Designing a minibinder against ureidoglycolate lyase

Target, ureidoglycolate lyase: MQWARGKTGNGTEVIGVIADDMLHPRAALGSDEAAGEAIPLADVTLMAPVKPGKFIGLWNNFKAAAEKGGHAHPEHPLYFFKADTSLSGPGAVVEIPASAGRVVFEGELGIVIGKTCKDITPEEAKQAILGYTCINDFTSLDILNADPSFPQWTRAKSFDGFGVAGPVIETEIDWSALEIKVLVNERERQSYPASDMILPPEQIVSCLSRDMTLHPGDLIACGTSLGARPVKPGMAVEVVIEGIGSVGVTMSAPPE

Starting binder: GEDLFEQARELFEEAMEREGLPFDEEDMERFLSGYEYYSDDDFDDEEKEDLAEDFVDWYRRNR

Predicted structure:
């Protein structure tokens, strides 16, 4: 089952399920309640499939990257927040601000929370996860590395458009069989298996739920692995996960 | 790593020389450490040339 959020020709936002080239409106994310007539998918402009109350990202959650970087395997998620204004979706134009300096893409698997939870076990977390989406976690390396006494993870990752999500939420998929890929100008530049995670999705959600209440639509990026590369104005950058889809944006320069 | 450093060292040195800037291996090591999530095996020749240009720009910003 694939959930999507989109805008119709009259500017109305709709959340629903994609089937037979139609968007079937639902009352809310994860709801069985129909909320109107089916809309041809060709008449819908897809958006990021959630508007998260919390947009959380992980650092150092892949064994290959931990080994190359000489980092221990964390027992608890090492996480930061992306500002809600960082959110963007399919077809966005993402500006690289002059103040960001060097910017890299980071292709990631995203977890979408489906129900309110706090202090849950990993087994309960399997029921709390609605599904998965593609994430691009754009990052300013220069900001992140500028002050070694306090790396500004959230600042480096929160510029407008730096949190790309989409195209859909897939609810019926084996996350451990997925491959996360990034294409730059149609050339593959990053590729890694989701099965290389140090902390799998149910463990991530369980641990985070002990720190805070998680709500439906909260978005958790599972981390990236090796292969992050620079982006420059004019590049088309696409995160691809077979079984979910692809989400692409175009990078732009700041106004003169 | 050592593989990307050794593979691209000459390109970085040539890019700095073209700009009349000093090349120092310590500066190149510092610049490359900012790419902790990349793989030497994944960079092609065009990408290595782009990194050398980025190194020139980085040096000017961080002198």
């Amino acid at each position: 089952m694939q959930w999507a959020r989109g805008k119709t020709g009259n500017g109305t936002e709709v959340i629903g399920v994609i089937a037979d080239d139609m968007l079937h409106p639902r009352a809310a994310l994860g709801s069985d309640e129909a909320a109107g007539e089916a809309i041809p998918l060709a008449d819908v402009t897809l958006m990021a499939p959630v508007k998260p109350g919390k947009f959380i990202g992980l650092w150092n959650n892949f064994k290959a990257a931990a080994e190359k970087g000489g980092h221990a395997h964390p027992e608890h998620p090492l996480y930061f927040f992306k500002a809600d204004t960082s959110l963007s979706g399919p077809g966005a134009v993402v500006e690289i601000p002059a103040s960001a300096g060097r910017v890299v893409f980071e292709g990631e698997l995203g977890i979408v929370i489906g129900k309110t939870c706090k202090d849950i076990t990993p087994e309960e977390a399997k029921q709390a996860i609605l599904g998965y989406t593609c994430i691009n976690d754009f990052t300013s390396l220069d900001i992140l590395n500028a002050d070694p006494s306090f790396p500004q993870w959230t600042r480096a990752k929160s510029f407008d458009g730096f949190g790309v999500a989409g195209p859909v939420i897939e609810t019926e998929i084996d996350w451990s069989a997925l491959e996360i890929k990034v294409l730059v100008n149609e050339r593959e530049r990053q590729s890694y298996p989701a099965s290389d995670m140090i902390l799998p999705p149910e463990q991530i959600v369980s641990c985070l739920s002990r720190d805070m209440t998680l709500h439906p639509g909260d978005l958790i990026a599972c981390g990236t692995s090796l292969g992050a590369r620079p982006v420059k104005p004019g590049m088309a950058v696409e995160v691809v996960i077979e079984g979910i889809g692809s989400v692409g944006v175009t990078m732009s320069a700041p106004p003169e | 790593g050592e593989d990307l450093f050794e593979q691209a060292r000459e390109l970085f040195e040539e890019a700095m020389e073209r700009e009349g800037l000093p090349f120092d291996e310590e500066d190149m090591e510092r610049f490359l450490s900012g790419y902790e999530y990349y793989s030497d095996d994944d960079f092609d020749d065009e990408e290595k040339e782009d990194l050398a240009e980025d190194f020139v720009d980085w040096y000017r910003r961080n002198r």

All structures and effects on binding described here come from computation rather than measurement.

Step 1. The combination G34V, S39T and D42N is predicted to be favorable for binding. In the binder's second helix, Gly34 only grazes the target, whereas Val34 packs against its Arg102, Leu141 and Asn145. In the following loop, Thr39 gains a backbone hydrogen bond to target Lys68, and Asn42 keeps one to target Arg229. Neighboring contacts shift, with binder Glu36 and Tyr37 losing hydrogen bonds to target Trp59. The added packing may help, though no substitution is tested alone. This variant becomes the template.

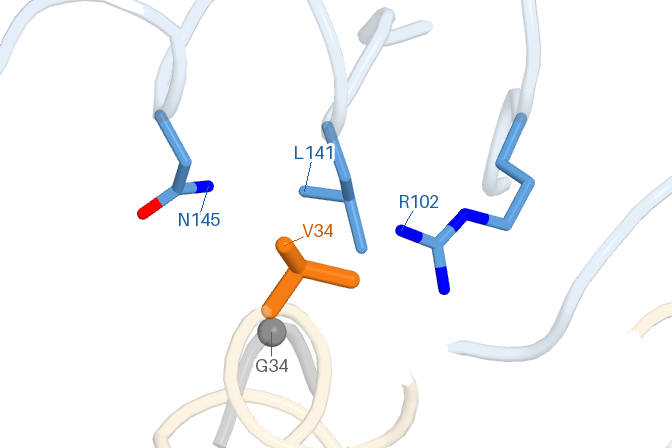
G34V beside target Arg102, Leu141 and Asn145, with the old side chain gray, the new one orange and target residues blue. Here and below, any dashes link polar atoms that lie close in one sampled model; the description keeps to bonds found in a majority of the models.

Step 2. After F43P, the binder is expected to bind more loosely. Phe43, in the loop, lies against target Arg229 and Pro230, while proline makes no lasting contact. Losing the broad ring probably costs this packing, and the template stays.

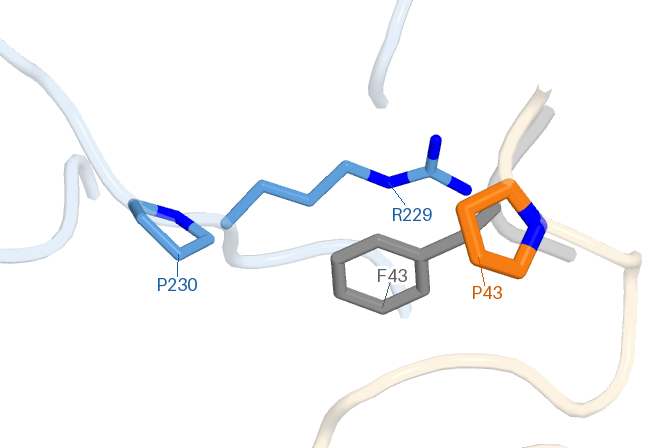
F43P with target Arg229 and Pro230.

Step 3. The T39A, F43I, D44E form is predicted to grip the target far less tightly. Ala39 loses the hydrogen bond to target Lys68, and Ile43 only brushes target Arg229. Glu44 keeps the salt bridge to target Arg189 and adds one to Arg187, which apparently cannot offset the losses. The template is unchanged.

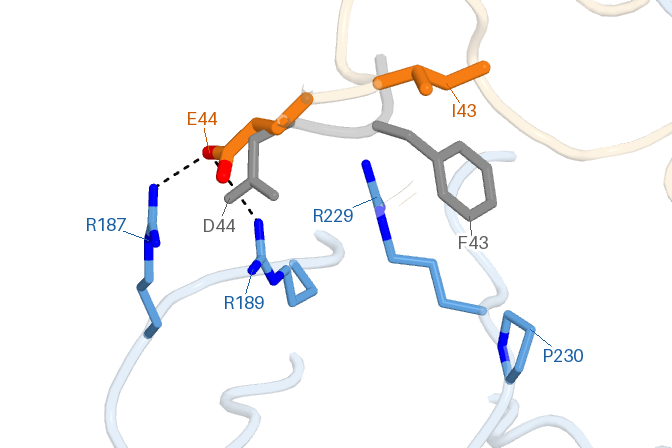
D44E and F43I with target Arg187, Arg189, Arg229 and Pro230.

Step 4. Together, V34L, Y35P and D44N are predicted to be strongly unfavorable for binding. The variant has no reliable placement on the target and is dropped. In the template, Tyr35 packs against target Leu141 and Pro230. Proline removes that ring and may distort the second helix, while Asn44 lacks the charge that pairs with target Arg189. Either change, or the larger Leu34, could contribute.

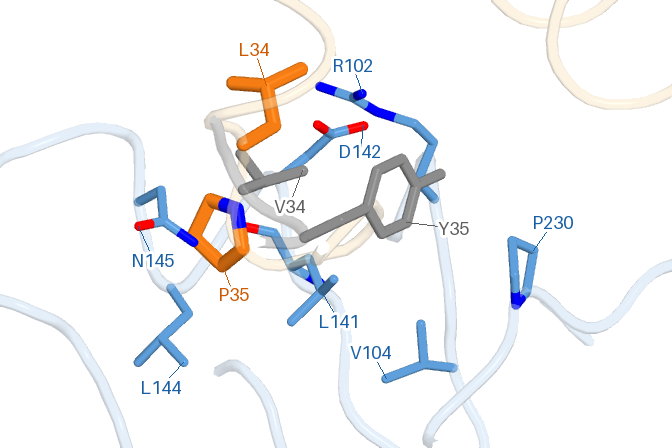
Y35P and V34L, overlaid on the template's pose, near target Arg102, Leu141 and Pro230.

Step 5. After E47D and D54E, the binder is expected to bind much more loosely. Both sit in the third helix and preserve charge. The shorter Asp47 keeps salt bridges to target Arg189 and Arg229 but loses packing on Arg189. Glu54 gives up the salt bridge to target Lys232 and lies against Arg102 instead. Side-chain length seems to matter at one or both positions, and the template stays.

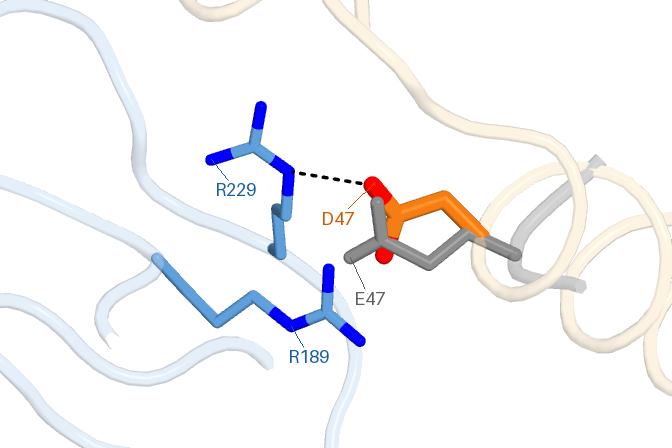
E47D with target Arg189 and Arg229.

Step 6. The F43W form is predicted to grip the target more tightly. Tryptophan packs against the same target residues as phenylalanine, Arg229 and Pro230. Its larger ring plausibly covers more of the flat arginine group and the proline ring. Trp43 enters the template.

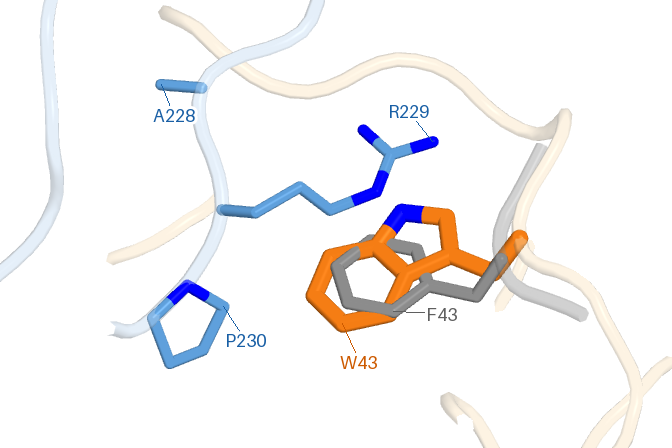
F43W with target Ala228, Arg229 and Pro230.

Step 7. The pair D44E and E46L is predicted to be strongly unfavorable for binding. No dependable pose emerges, and the pair is discarded. In the template, Asp44 and Glu46 form salt bridges with target Arg189 and Arg187, respectively. Leucine cannot pair with arginine, but Glu44 also appears in step 3 and may share responsibility.

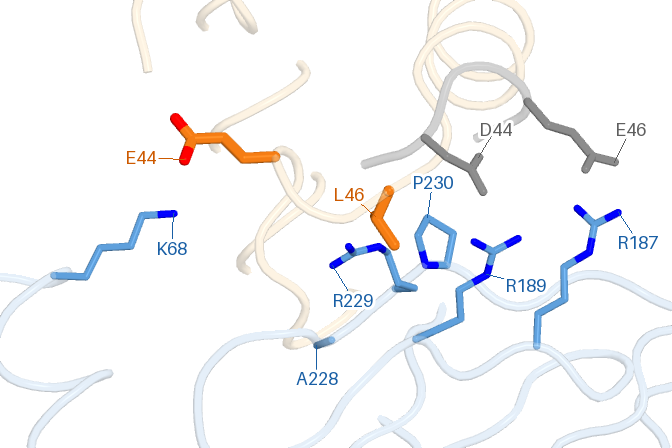
E46L and D44E, overlaid on the template's pose, near target Arg187, Arg189 and Arg229.

Step 8. After Y37G and Y38K, the binder is expected to bind tighter. Both loop tyrosines had packed against target Trp59, and Gly37 gives up most of its predecessor's contacts. Lys38, however, forms a salt bridge with target Glu106, packs against Leu141 and retains the backbone hydrogen bonds to Gly227 and Ala228. Binder Thr39 trades its bond to target Lys68 for bonds to Arg229 and the Ala228 backbone. The new charge pair may drive the gain, perhaps helped by glycine's flexibility. Both substitutions join the template.

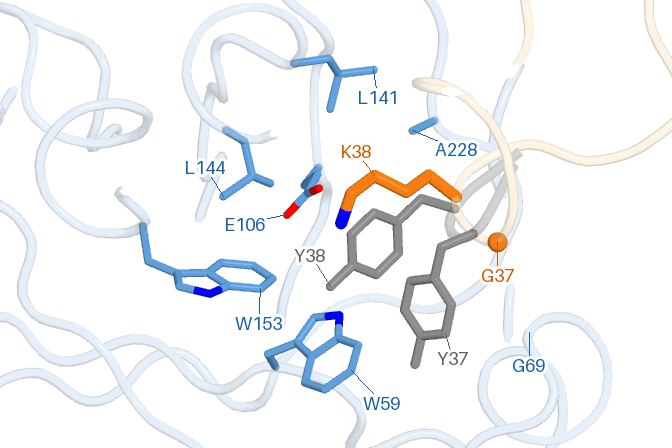
Y38K and Y37G near target Trp59, Gly69, Glu106 and Leu141.

Step 9. The T39I form is predicted to grip the target less tightly. Isoleucine is branched like threonine but has no hydroxyl. The hydrogen bonds to target Ala228 and Arg229 disappear, leaving only glancing contact, which probably explains the decline. Thr39 stays.

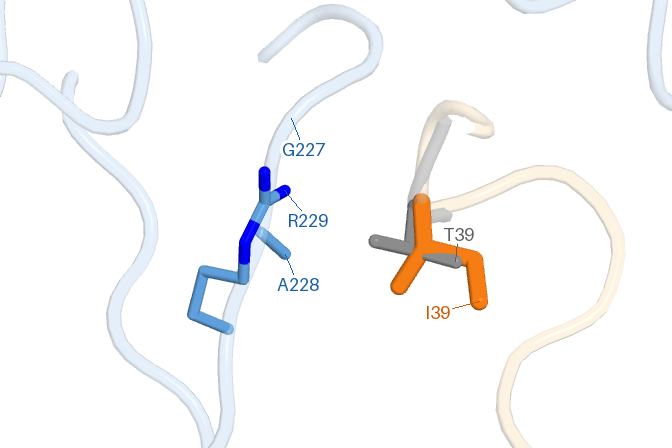
T39I with target Gly227, Ala228 and Arg229.

Step 10. W58Y is predicted to be roughly neutral for binding. Either ring at this third-helix position only skims target Arg102, so there appears to be little to gain or lose. The template keeps Trp58.

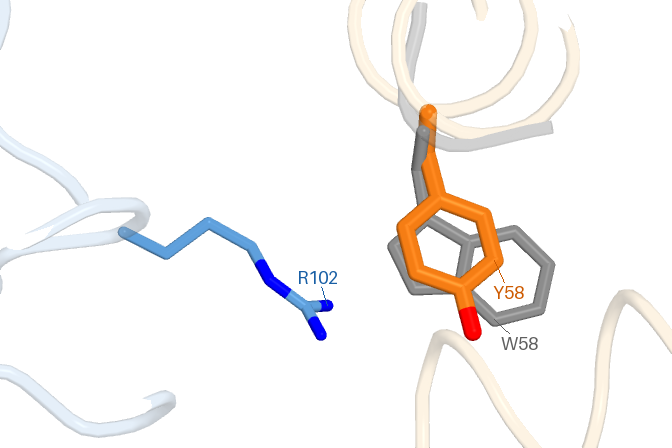
W58Y with target Arg102.

Step 11. After V34P and K38Y, the binder is expected to bind more loosely. Pro34 loses packing on target Arg102 and may strain the helix. Tyr38 packs against target Trp59 and Leu141 but replaces the Glu106 salt bridge with a hydrogen bond. Binder Tyr35 also loses contact with target Val104, and Thr39 its bond to target Arg229. The effects cannot be separated, and neither substitution is kept.

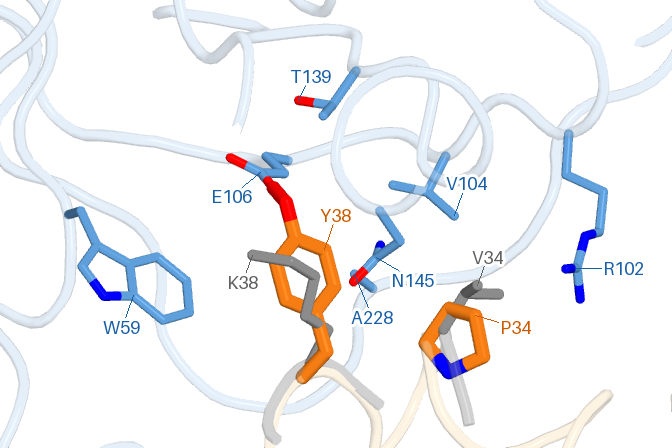
K38Y and V34P near target Trp59, Arg102, Glu106 and Asn145.

Step 12. The F31R, D40P, D44M form is predicted to grip the target far less tightly. Its placement is uncertain, so explanations rest on the template, which stays. Phe31, in the second helix, packs against target Arg102, where another arginine could be repelled. Pro40 and Met44 remove the acids that pair with target Arg229 and Arg189.

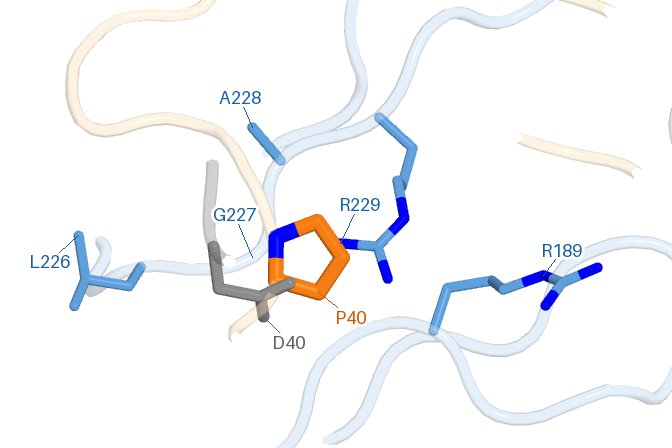
D40P, overlaid on the template's pose, near target Arg189, Ala228 and Arg229.

Step 13. Together, K38N and W43F are predicted to be strongly unfavorable for binding. The short, neutral Asn38 retains its backbone hydrogen bonds but loses contact with target Glu106 and Leu141. Phe43 packs against target Arg229 without Pro230, and binder Thr39 loses both hydrogen bonds. Step 6 suggests that the smaller ring accounts for part of the decline. The template is unchanged.

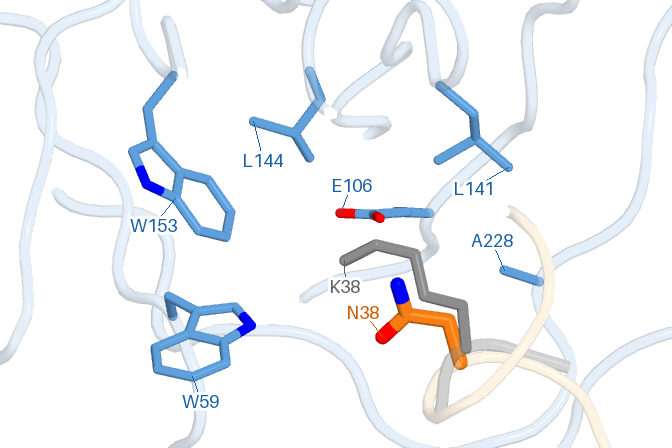
K38N near target Glu106, Leu141 and Ala228.

Step 14. After F31Y, Y35G and D41Y, the binder is expected to bind much more loosely. No convincing pose is found, and the variant is dropped. Gly35 removes the ring that packs against target Val104, Leu141 and Pro230, and Tyr41 removes the acid paired with target Lys68. Tyr31 adds only a hydroxyl, but its share is unknown.

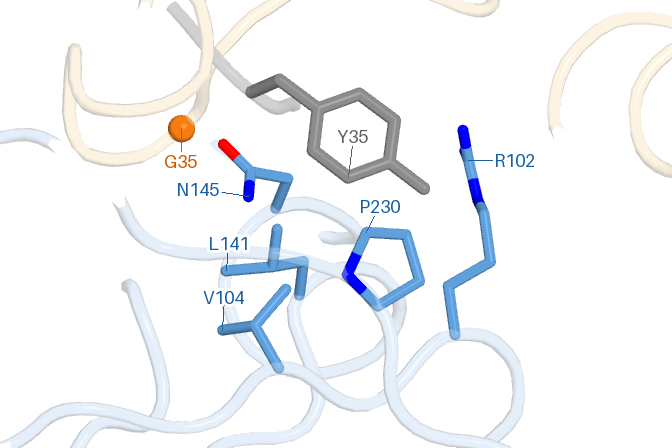
Y35G, overlaid on the template's pose, near target Val104, Leu141 and Pro230.

Step 15. The V34Y, W58R form is predicted to grip the target far less tightly. It cannot be placed with confidence and is set aside. Tyrosine may be too bulky for valine's spot among target Arg102, Leu141 and Asn145, while Arg58 could bring a like charge near Arg102.

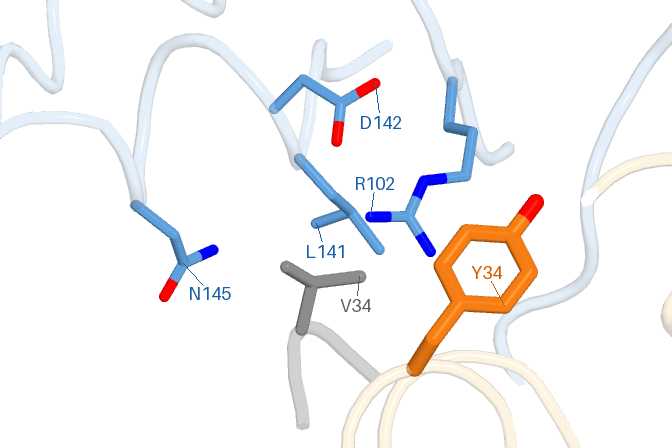
V34Y, overlaid on the template's pose, near target Arg102, Leu141 and Asn145.

Step 16. The pair K38Q and E46K is predicted to be strongly unfavorable for binding. The pose is again unreliable. Gln38 lacks the charge for a salt bridge with target Glu106, and Lys46 puts a positive charge where an acid met target Arg187. Both could hurt, and the template stays.

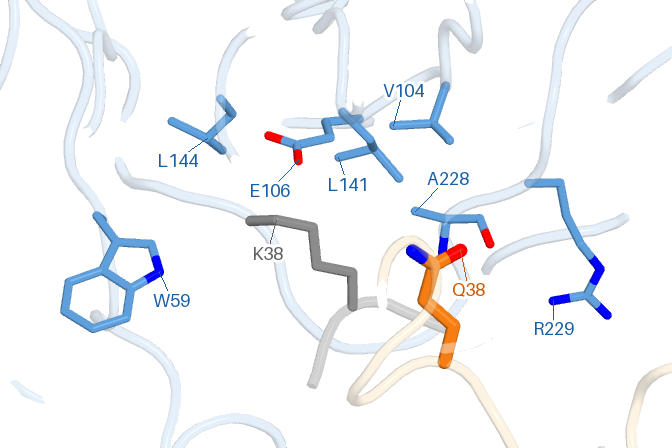
K38Q, overlaid on the template's pose, near target Glu106, Leu141 and Ala228.

Step 17. After E47W, the binder is expected to bind much more loosely. Tryptophan packs against target Arg189, Arg229 and Pro230 but forfeits glutamate's salt bridges to both arginines. Binder Tyr35 and Thr39 each lose a contact too. Packing seems a poor replacement for charge here, and Glu47 stays.

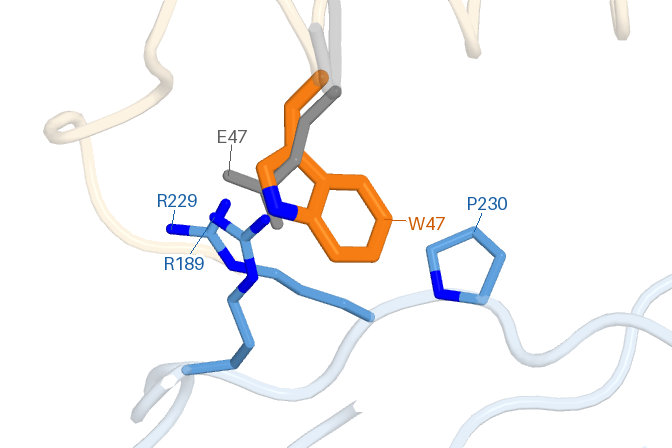
E47W with target Arg189, Arg229 and Pro230.

Step 18. The K38R form is predicted to grip the target about as tightly. Arginine preserves the salt bridge to target Glu106, the Leu141 packing and the backbone bonds. It adds packing on target Trp153 but approaches the positive Lys157, and these effects may cancel. The template keeps Lys38.

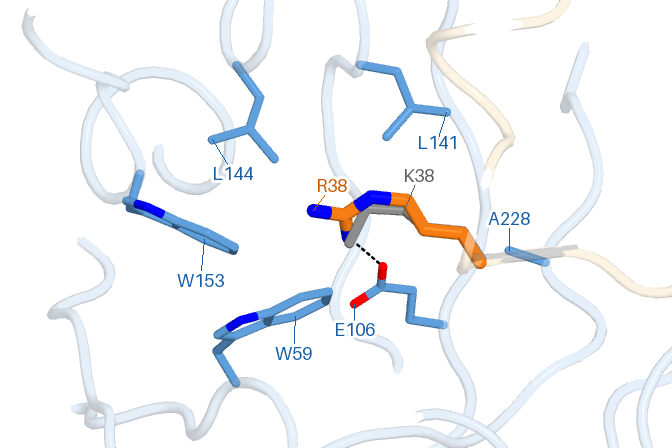
K38R near target Glu106, Leu141 and Trp153.

The best design is the template from step 8, carrying G34V, Y37G, Y38K, S39T, D42N and F43W. It has a confidently modelled interface and is predicted to bind far better than the starting binder.

Final binder: GEDLFEQARELFEEAMEREGLPFDEEDMERFLSVYEGKTDDNWDDEEKEDLAEDFVDWYRRNR

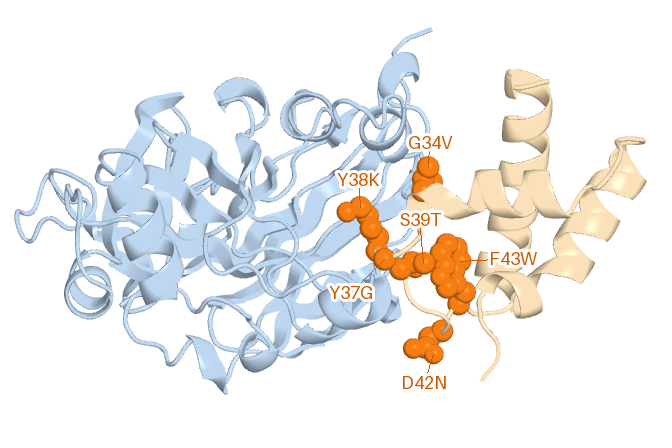
The final complex, with the target pale blue, the binder pale orange and side chains that differ from the start shown as orange spheres.

The predictions favor a binder that meets this target's basic residues with acids. Binder Glu47 pairs with target Arg189 and Arg229, and has the clearest support. Asp40, Asp41, Asp44, Glu46 and Asp54 pair with target Arg229, Lys68, Arg189, Arg187 and Lys232, respectively, though each is changed only in combination.

In the binder's loop, the predictions favor lysine or arginine at 38 for target Glu106, alongside Gly37 and with backbone bonds to target Gly227 and Ala228. Position 39 suits threonine's hydroxyl, and 43 a large aromatic ring, preferably tryptophan, against target Arg229 and Pro230. In the second helix, the compact Val34 and aromatic Phe31 and Tyr35 cover the target surface around Arg102, Val104 and Leu141.

The predictions argue against removing or reversing interface charges, losing the hydroxyl at 39 or shrinking the ring at 43. Less certainly, they also disfavor proline in the second helix and bulk at 34.